Side-chain changes in a minibinder against a NUDIX domain-containing protein

The target was a NUDIX domain-containing protein.

Target sequence: MKYSRGLVKKEREQIFKLFMQNTKLKFNEIEKALKIRSNMVSYHLEQMQKEGLIEKKDDYYYLTKEAEKYLPILPHVIGEGLSPLPVVLVAVINDGKILLMKRNRRPYKDYWSMIGGKMLLEESFGQASKRIVEKKAKLNAEFVSINSVLHERVEGDEMVKHSFILFFTKMKTEKTEFRRSEYGDLRWFDLNEIDKLKIIPSDLWLIKNKLDSTIDVKEAYMKEKDGELNSFDVWK

Starting binder sequence: SELRQTYLLIIILLVKKDFDEAKEAIDEARELIKTAPQPKRKQYTLQLLHLAYAVEEIEANGGKVEDGGDFGFLQR

Here is the predicted structure of the unmutated complex.
């Protein structure tokens, strides 16, 4: 490997791990975490800046904008193991038709599926569903319901390759026009036609069995200050 | 471990858009997995498979990665 082992010395791995949990860090915070000589901390930070991985602004260090884009992958490759991915999977409905996407990337490239995506830290189910549909289909639809939860594990080669917690939600829209999507080809289907598609089998099952179901799912806030729990509010 | 450092190296090479080097690092990781403890090999193989998918897809997209790290293997 001609390029590269200096890029990943133990100390630099430790610095990357700090940025998994911290948007910005002062030099002394990095120094405390690494517990090595200050000149070695400076050396590693200087090299990482030179490589375009971090930047310094005022007294703080940050991941560069380009490096920050890769934060979501780090837990999977340098973390303590793989967890199920919590996903909203959204039935967008207009007048008896459902919006599906023919996927253009892994997993399940070339399958038709409902529009879906992972939930963000701060989002309710309605917020996540709306954001993902707006992002992938450029539609502003109205949230209707939380219909089901399906824990799906996908096996291959004698191992679990994917594990999803699918929160099946329903939205409705008056507008049927959508913009071209970089995530795949979008199309409206009559609900009677979807059996004939190369559609992800769990999506088909959910549409056929759960489109008119609802489940009682609560959302709640817990407030905390300095490790002390102050209030608990259930919000619907 | 040398394997985790190689995985991090692959990510760093993706940030730098050095795709040929990332593919070489994937090959090195594949060899390192062969000597890993049996209970962990399946997990390591899956992690590497996901990294290899990321390299392939990002290179095919001209090196562009969306804000928020919208990688296909982290999608449903």
């Amino acid at each position: 490997m001609k390029y590269s082992r200096g890029l990943v010395k133990k100390e630099r791995e430790q610095i990357f791990k700090l940025f998994m949990q911290n948007t910005k860090l002062k030099f002394n915070e990095i120094e405390k975490a690494l517990k090595i000589r200050s000149n070695m901390v400076s050396y590693h930070l200087e090299q990482m800046q030179k490589e375009g991985l971090i930047e310094k602004k005022d007294d703080y260090y940050y991941l560069t904008k380009e490096a920050e884009k890769y934060l979501p992958i780090l837990p999977h490759v340098i973390g303590e193991g793989l967890s199920p991915l919590p996903v909203v999977l959204v039935a967008v409905i207009n007048d008896g038709k459902i919006l599906l996407m023919k996927r253009n990337r892994r997993p399940y490239k070339d399958y038709w599926s409902m529009i879906g995506g992972k939930m963000l830290l701060e989002e309710s189910f309605g917020q996540a569903s709306k954001r993902i549909v707006e992002k992938k289909a450029k539609l502003n639809a109205e949230f209707v319901s939380i219909n089901s939860v399906l824990h799906e594990r996908v096996e291959g080669d004698e191992m679990v390759k994917h594990s999803f917690i699918l929160f099946f939600t329903k939205m409705k829209t008056e507008k049927t026009e959508f913009r071209r999507s970089e995530y795949g080809d979008l199309r409206w289907f009559d609900l009677n036609e979807i059996d004939k598609l190369k559609i992800i089998p769990s999506d088909l099952w959910l549409i056929k069995n759960k489109l008119d179901s609802t489940i009682d799912v609560k959302e709640a806030y817990m407030k905390e200050k300095d490790g002390e729990l102050n209030s608990f509010d259930v919000w619907k | 471990s040398e394997l985790r450092q190689t995985y991090l190296l692959i990510i760093i090479l993706l940030v730098k858009k050095d795709f040929d080097e990332a593919k070489e690092a994937i090959d090195e990781a594949r060899e390192l997995i062969k000597t890993a403890p049996q209970p962990k090999r399946k997990q390591y193989t899956l992690q590497l498979l996901h990294l290899a998918y990321a390299v392939e897809e990002i290179e095919a997209n001209g090196g562009k990665v969306e804000d928020g790290g919208d990688f296909g293997f982290l999608q449903r």

All structures and shifts in binding were predicted by computation, and none was confirmed experimentally.

1. The first trial applied L9->R/L14->M/Q47->K to the starting binder. In helix 1, L9 touched target S4, L7 and V8, and L14 touched target Y70; Q47, in helix 3, hydrogen-bonded to the target H76 backbone. According to the model, the changes likely enhanced binding, and this variant became the current lead. K47 hydrogen-bonded to the backbone of target V77 and G79 and lay against V77 and L82, while M14 preserved its contact and R9 made only glancing ones. Lysine's reach may have helped, although its effect was not isolated.

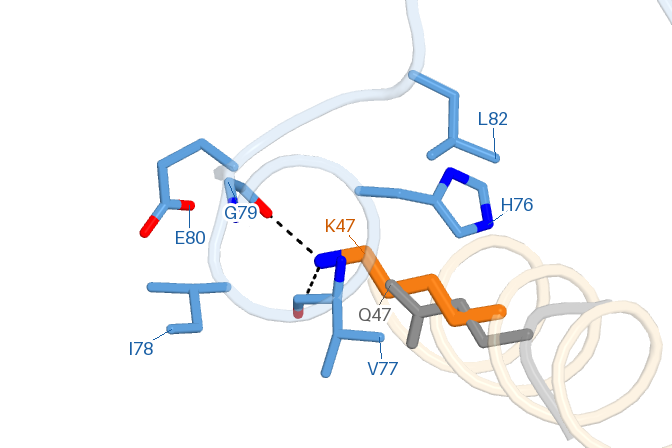
Q47->K near target H76, V77, G79 and L82, with the old side chain gray, the new one orange and target residues blue. Here and below, any dashes link polar atoms that lie close in one sampled model; the description keeps to bonds found in a majority of the models.

2. In L49->F/D70->E/F71->L, helix 3 residue L49 had touched target K161; in the C-terminal loop, D70 had formed a salt bridge with target K135, and F71 had rested on target Y70 and I73. Predicted affinity fell sharply. F49 kept its contact, but E70 exchanged the bridge for contact with target K118, and L71 lost target Y70. Aspartate's length and phenylalanine's broad ring probably fitted this surface better.

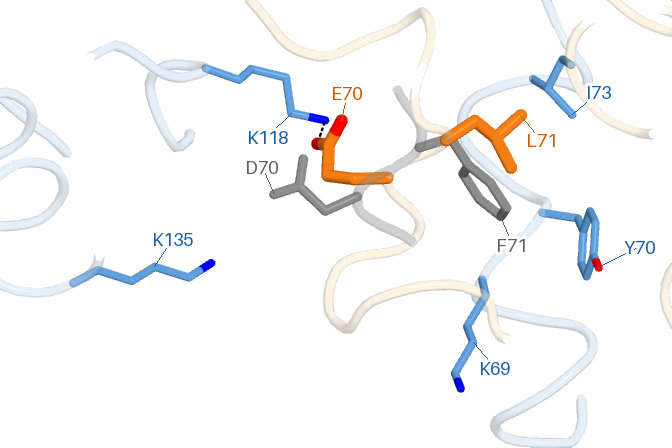
F71->L/D70->E beside target Y70, I73, K118 and K135.

3. L8->H/E28->Q/L74->M replaced a helix 1 leucine touching target E13 and F16, a helix 2 glutamate paired with target R5, and a loop leucine on target P72. The binder was predicted to bind much less readily. H8 hydrogen-bonded to target E13 and reached I78 but left F16, neutral Q28 lost its salt bridge, and M74 stayed on target P72. The lost charge pair was one plausible cause.

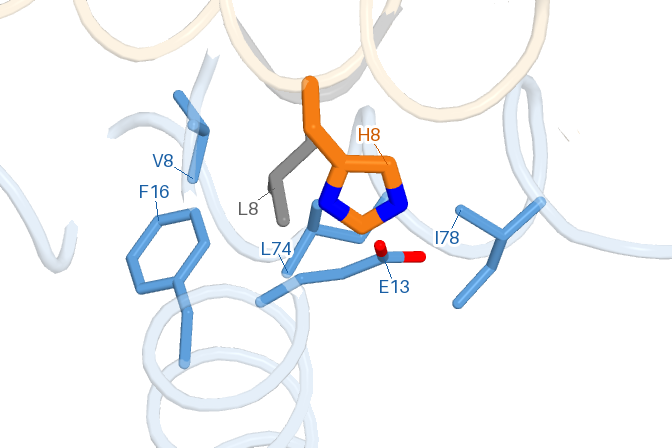
L8->H among target E13, F16 and I78.

4. Before L8->V/L46->V/Q75->N, L8 touched target E13 and F16, L46 in helix 3 touched target L82 and K161, and loop residue Q75 made only faint contacts. The model indicated stronger binding, and all three changes entered the current lead. V8 lay against target E13 and K17, V46 added target M159, and N75 hydrogen-bonded to the target K118 backbone. Binder R9 also paired with target E13, and binder I11 reached target F16 while leaving V77. The shorter side chains may have allowed closer seating.

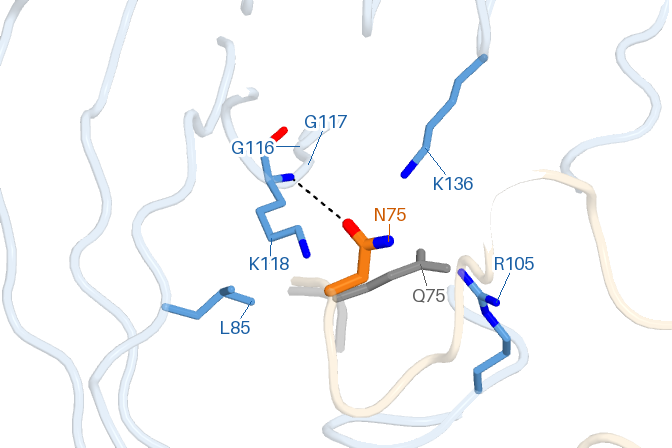
Q75->N near target K118 and K136.

5. K47->E/Y53->F/I58->A altered helix 3, where K47 bonded to the backbone of target V77 and G79, Y53 touched target R106 and H162, and I58 touched target Y70. Computed affinity dropped steeply. F53 retained both neighbors, but E47 lost the hydrogen bonds and A58 scarcely reached target Y70. Glutamate cannot donate to backbone carbonyls and alanine covers little surface, so either could have contributed.

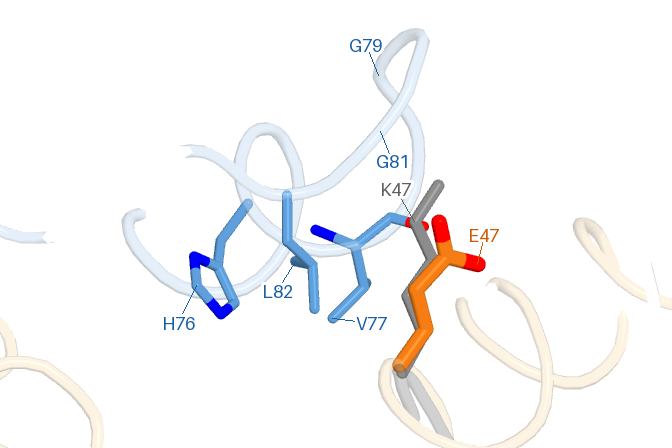
K47->E beside target V77, G79 and L82.

6. In Q5->D/V8->Y/L74->M, helix 1 residue Q5 had touched target K10, V8 had touched target E13 and K17, and L74 had touched target P72 and H76. Binding was expected to be far weaker. D5 paired with target K17 and Y8 spread across target K17, M20, L74 and I78, while M74 made only slight contact. Binder R4, Y7 and K47 lost interactions with target V77 or I78, suggesting that the bulky tyrosine may have displaced the helices.

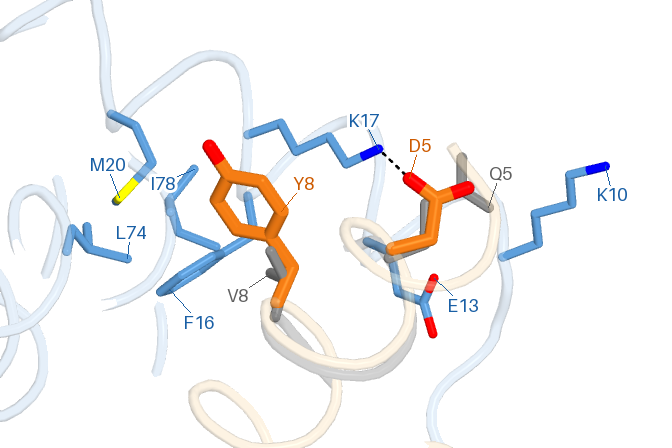
V8->Y/Q5->D near target K10, E13, K17, M20 and I78.

7. Q43->Y/D67->Q/N75->M changed a helix 3 residue on target G81 and L82, a loop aspartate paired with target K69, and the asparagine bonded to target K118. The model pointed to greatly diminished binding. Y43 kept its neighbors, Q67 lost the bridge, and M75 shifted to target Y183. Binder R9 lost its pairing with target E13, and binder K42 left target E158 and M159. These scattered polar losses may have added up.

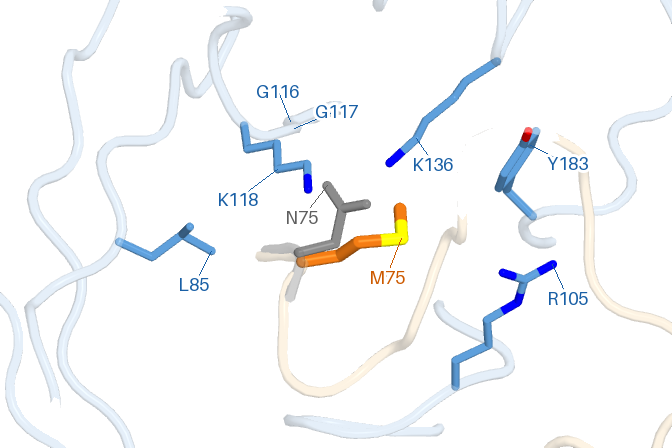
N75->M near target K118 and Y183.

8. Before M14->F/V15->Y/E66->M, M14 touched target Y70, its helix 1 neighbor V15 sat against target L53, A67 and Y70, and loop residue E66 grazed target K69 and Y183. Predicted affinity was far lower. The binder could not be placed reliably, leaving the new contacts unknown. Two adjacent aromatic rings may have crowded a site that fitted smaller side chains.

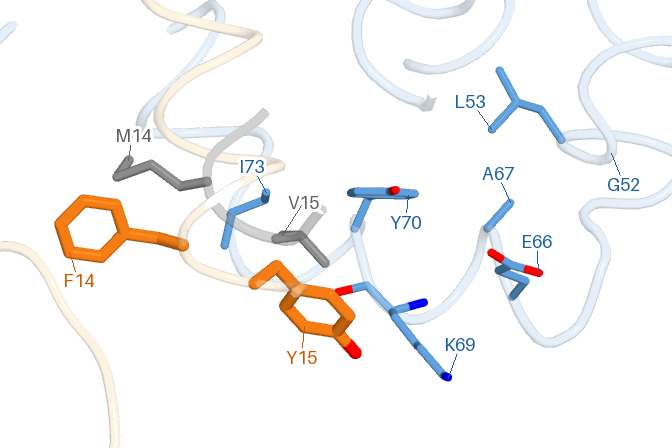
V15->Y/M14->F with target L53, A67 and Y70.

9. In R4->V/Y7->H/L51->M, helix 1 residue R4 had bonded to the target I78 backbone and paired with target E80, while Y7 and helix 3 residue L51 had touched target V77. The binder was modelled as binding less readily. H7 and M51 still touched target V77, but V4 kept only nonpolar contact with target I78. Losing the basic hydrogen-bond donor was a likely contributor.

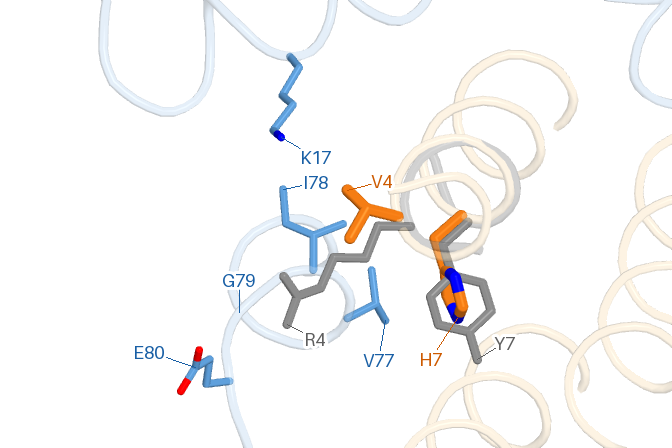
R4->V/Y7->H beside target V77, I78 and E80.

10. L51->E/V65->I/E66->Y replaced the leucine on target V77, a loop valine resting on target Y70 and backbone-bonded to target K69, and the loosely engaged glutamate. The model indicated much weaker binding. Y66 gained contacts with target R105, E182 and Y183, but I65 lost the backbone bond and E51 put a charge against target V77. The cost of shielding that charge from water may have outweighed the gains.

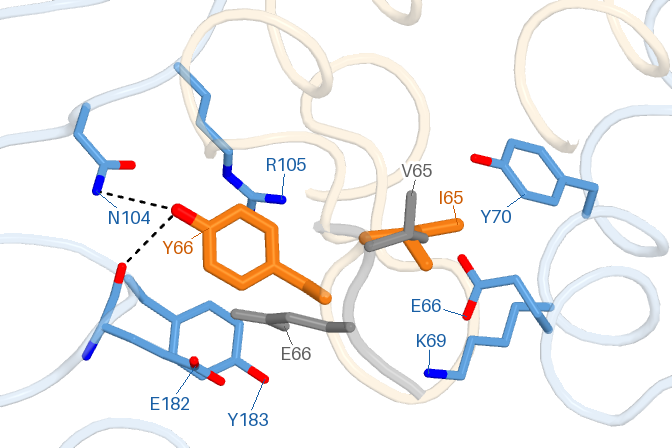
E66->Y/V65->I near target K69, Y70, R105, E182 and Y183.

11. Before R4->K/L13->M/K47->R, R4 engaged target I78 and E80, helix 1 residue L13 brushed target V8, and K47 bonded to target V77 and G79. Computed affinity stayed about the same, and the current lead was retained. K4 held target I78 without the E80 bridge, M13 had no lasting contact, and R47 reproduced the lysine's interactions. Either basic residue appeared able to supply these backbone bonds.

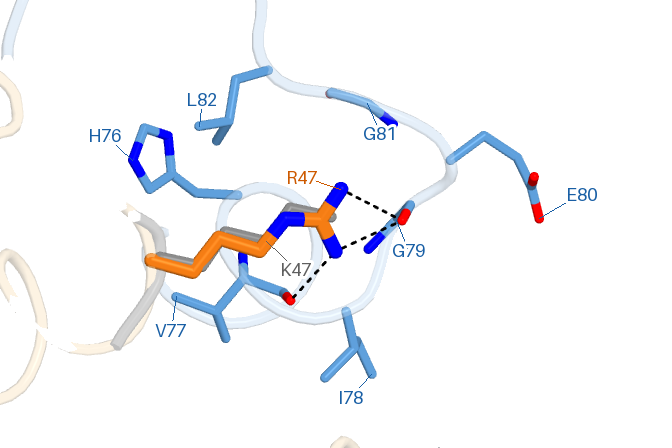
K47->R beside target V77, G79 and L82.

12. In A54->L/E56->D/L74->F, helix 3 residues A54 and E56 had respectively grazed target I73 and paired with target R106, while L74 had touched target P72 and H76. The binder was predicted to bind less readily. L54 met target I73 more fully and F74 exchanged target P72 for L85, but D56 lost the salt bridge. Aspartate was probably too short here, and the larger residues may also have strained the fit.

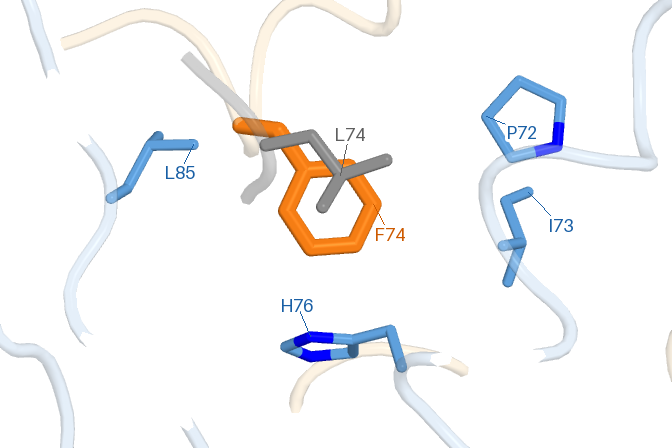
L74->F among target P72, H76 and L85.

13. Q43->S/G69->D/N75->E replaced the glutamine on target G81 and L82, a loop glycine skimming target K69 and P72, and the asparagine bonded to target K118. The model suggested essentially unchanged binding, so the changes were not adopted. S43 and D69 contributed little contact, and binder D67 lost target K69, while E75 paired with target K136. That new bridge may have offset the losses.

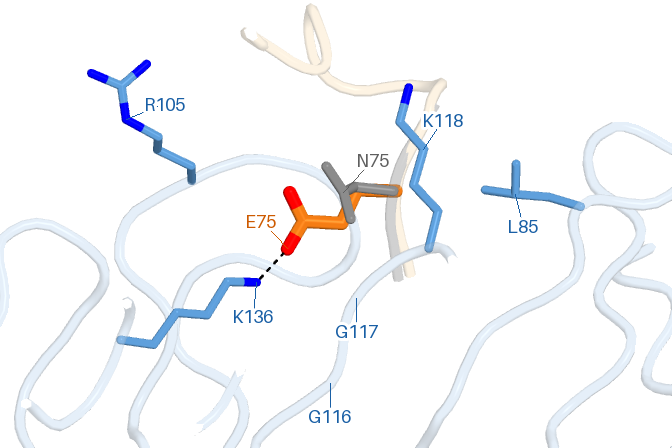
N75->E near target K118 and K136.

14. Before Q5->S/G72->P/F73->P, Q5 touched target K10, loop residue G72 passed loosely by target R103 and R105 to P107, and F73 lay on target I73 and H76. Predicted affinity went down. S5 hydrogen-bonded to target E13, but neither proline made much contact, and binder E57 lost its bridge to target R105. Removing the aromatic ring and stiffening the loop plausibly impaired its fit.

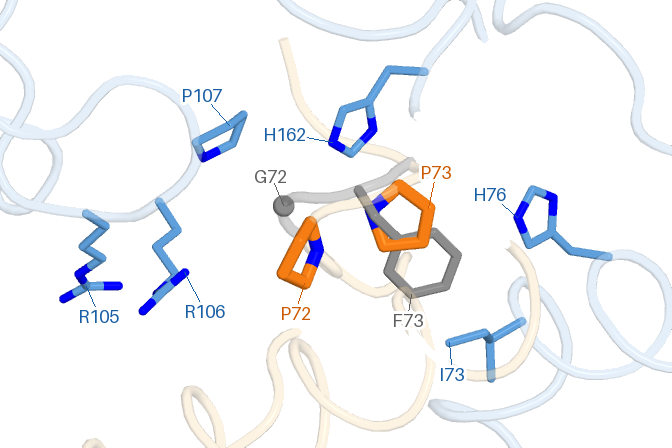
F73->P/G72->P near target I73, H76 and P107.

15. In I11->R/G69->R/G72->E, helix 1 residue I11 had nestled among target F16, I73 and L74, while both glycines had made only light contacts. The binder was expected to bind far less readily. No dependable bound arrangement emerged, so any explanation was tentative. Arginine would suit that hydrophobic patch poorly, and replacing the glycines could have restricted the loop.

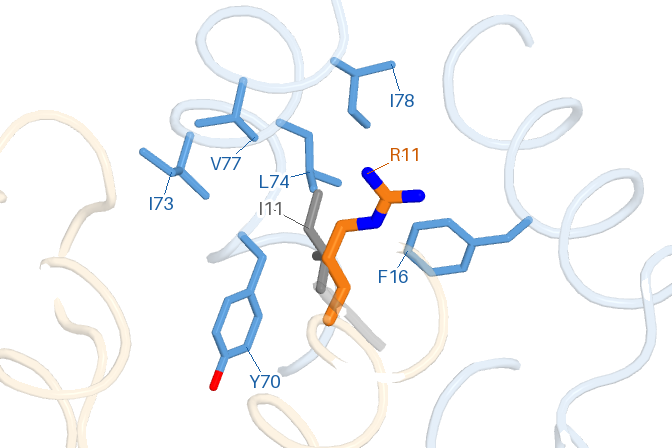
I11->R with target F16, I73 and L74.

16. R4->K/Q5->S/E21->L changed the arginine engaging target I78 and E80, the glutamine on target K10, and a helix 2 glutamate without a persistent partner. According to the model, binding was likely enhanced, and the variant became the current lead. K4 retained both partners, S5 bonded to target E13, and L21 gained hydrophobic contact with target L7. The first two changes had appeared separately in trials that brought no gain, which made L21 a plausible but unproven contributor.

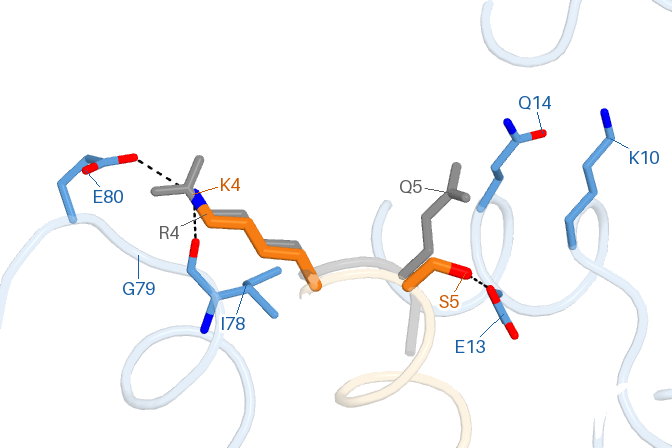
R4->K/Q5->S near target K10, E13, I78 and E80.

The best design combined the changes from trials 1, 4 and 16. It was predicted to bind far better than the starting binder, with a confidently modelled interface.

Final binder sequence: SELKSTYVRIIILMVKKDFDLAKEAIDEARELIKTAPQPKRKQYTVKLLHLAYAVEEIEANGGKVEDGGDFGFLNR

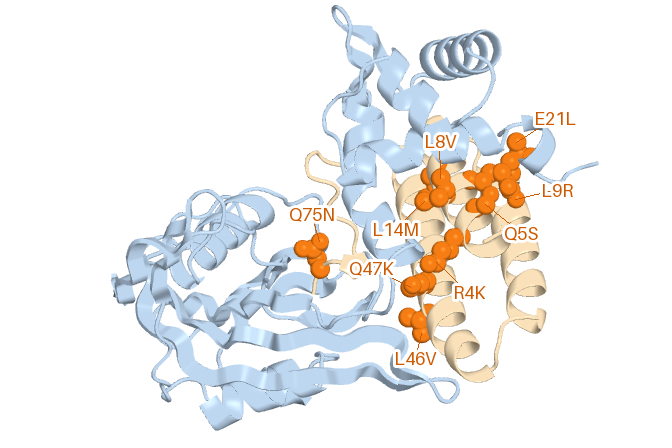
The final complex, with the target pale blue, the binder pale orange and side chains that differ from the start shown as orange spheres.

Because changes were tested in groups, individual preferences remained inferences. The predictions favored a hydrophobic center, with binder I11, I12, M14, V15, L51, I58, F71 and F73 covering target F16, L53, Y70, I73, L74 and V77. Compact valines suited binder positions 8 and 46, and leucine suited 21 and 74. Around this center, the predictions favored lysine or arginine at binder 4 and 47 to bond with the target backbone from V77 to G79, a polar residue at 75, and binder E28, E56 and D70 paired with target R5, R106 and K135. Binder R76, never changed, stayed paired with target E152 and D203.

The predictions disfavored designs with charge at binder 11 or 51, an acid at 47, rings at 8, 14 or 15, prolines at 72 and 73, or altered acid lengths at 56 and 70. Added contacts alone did not ensure stronger predicted binding when existing ones were disturbed.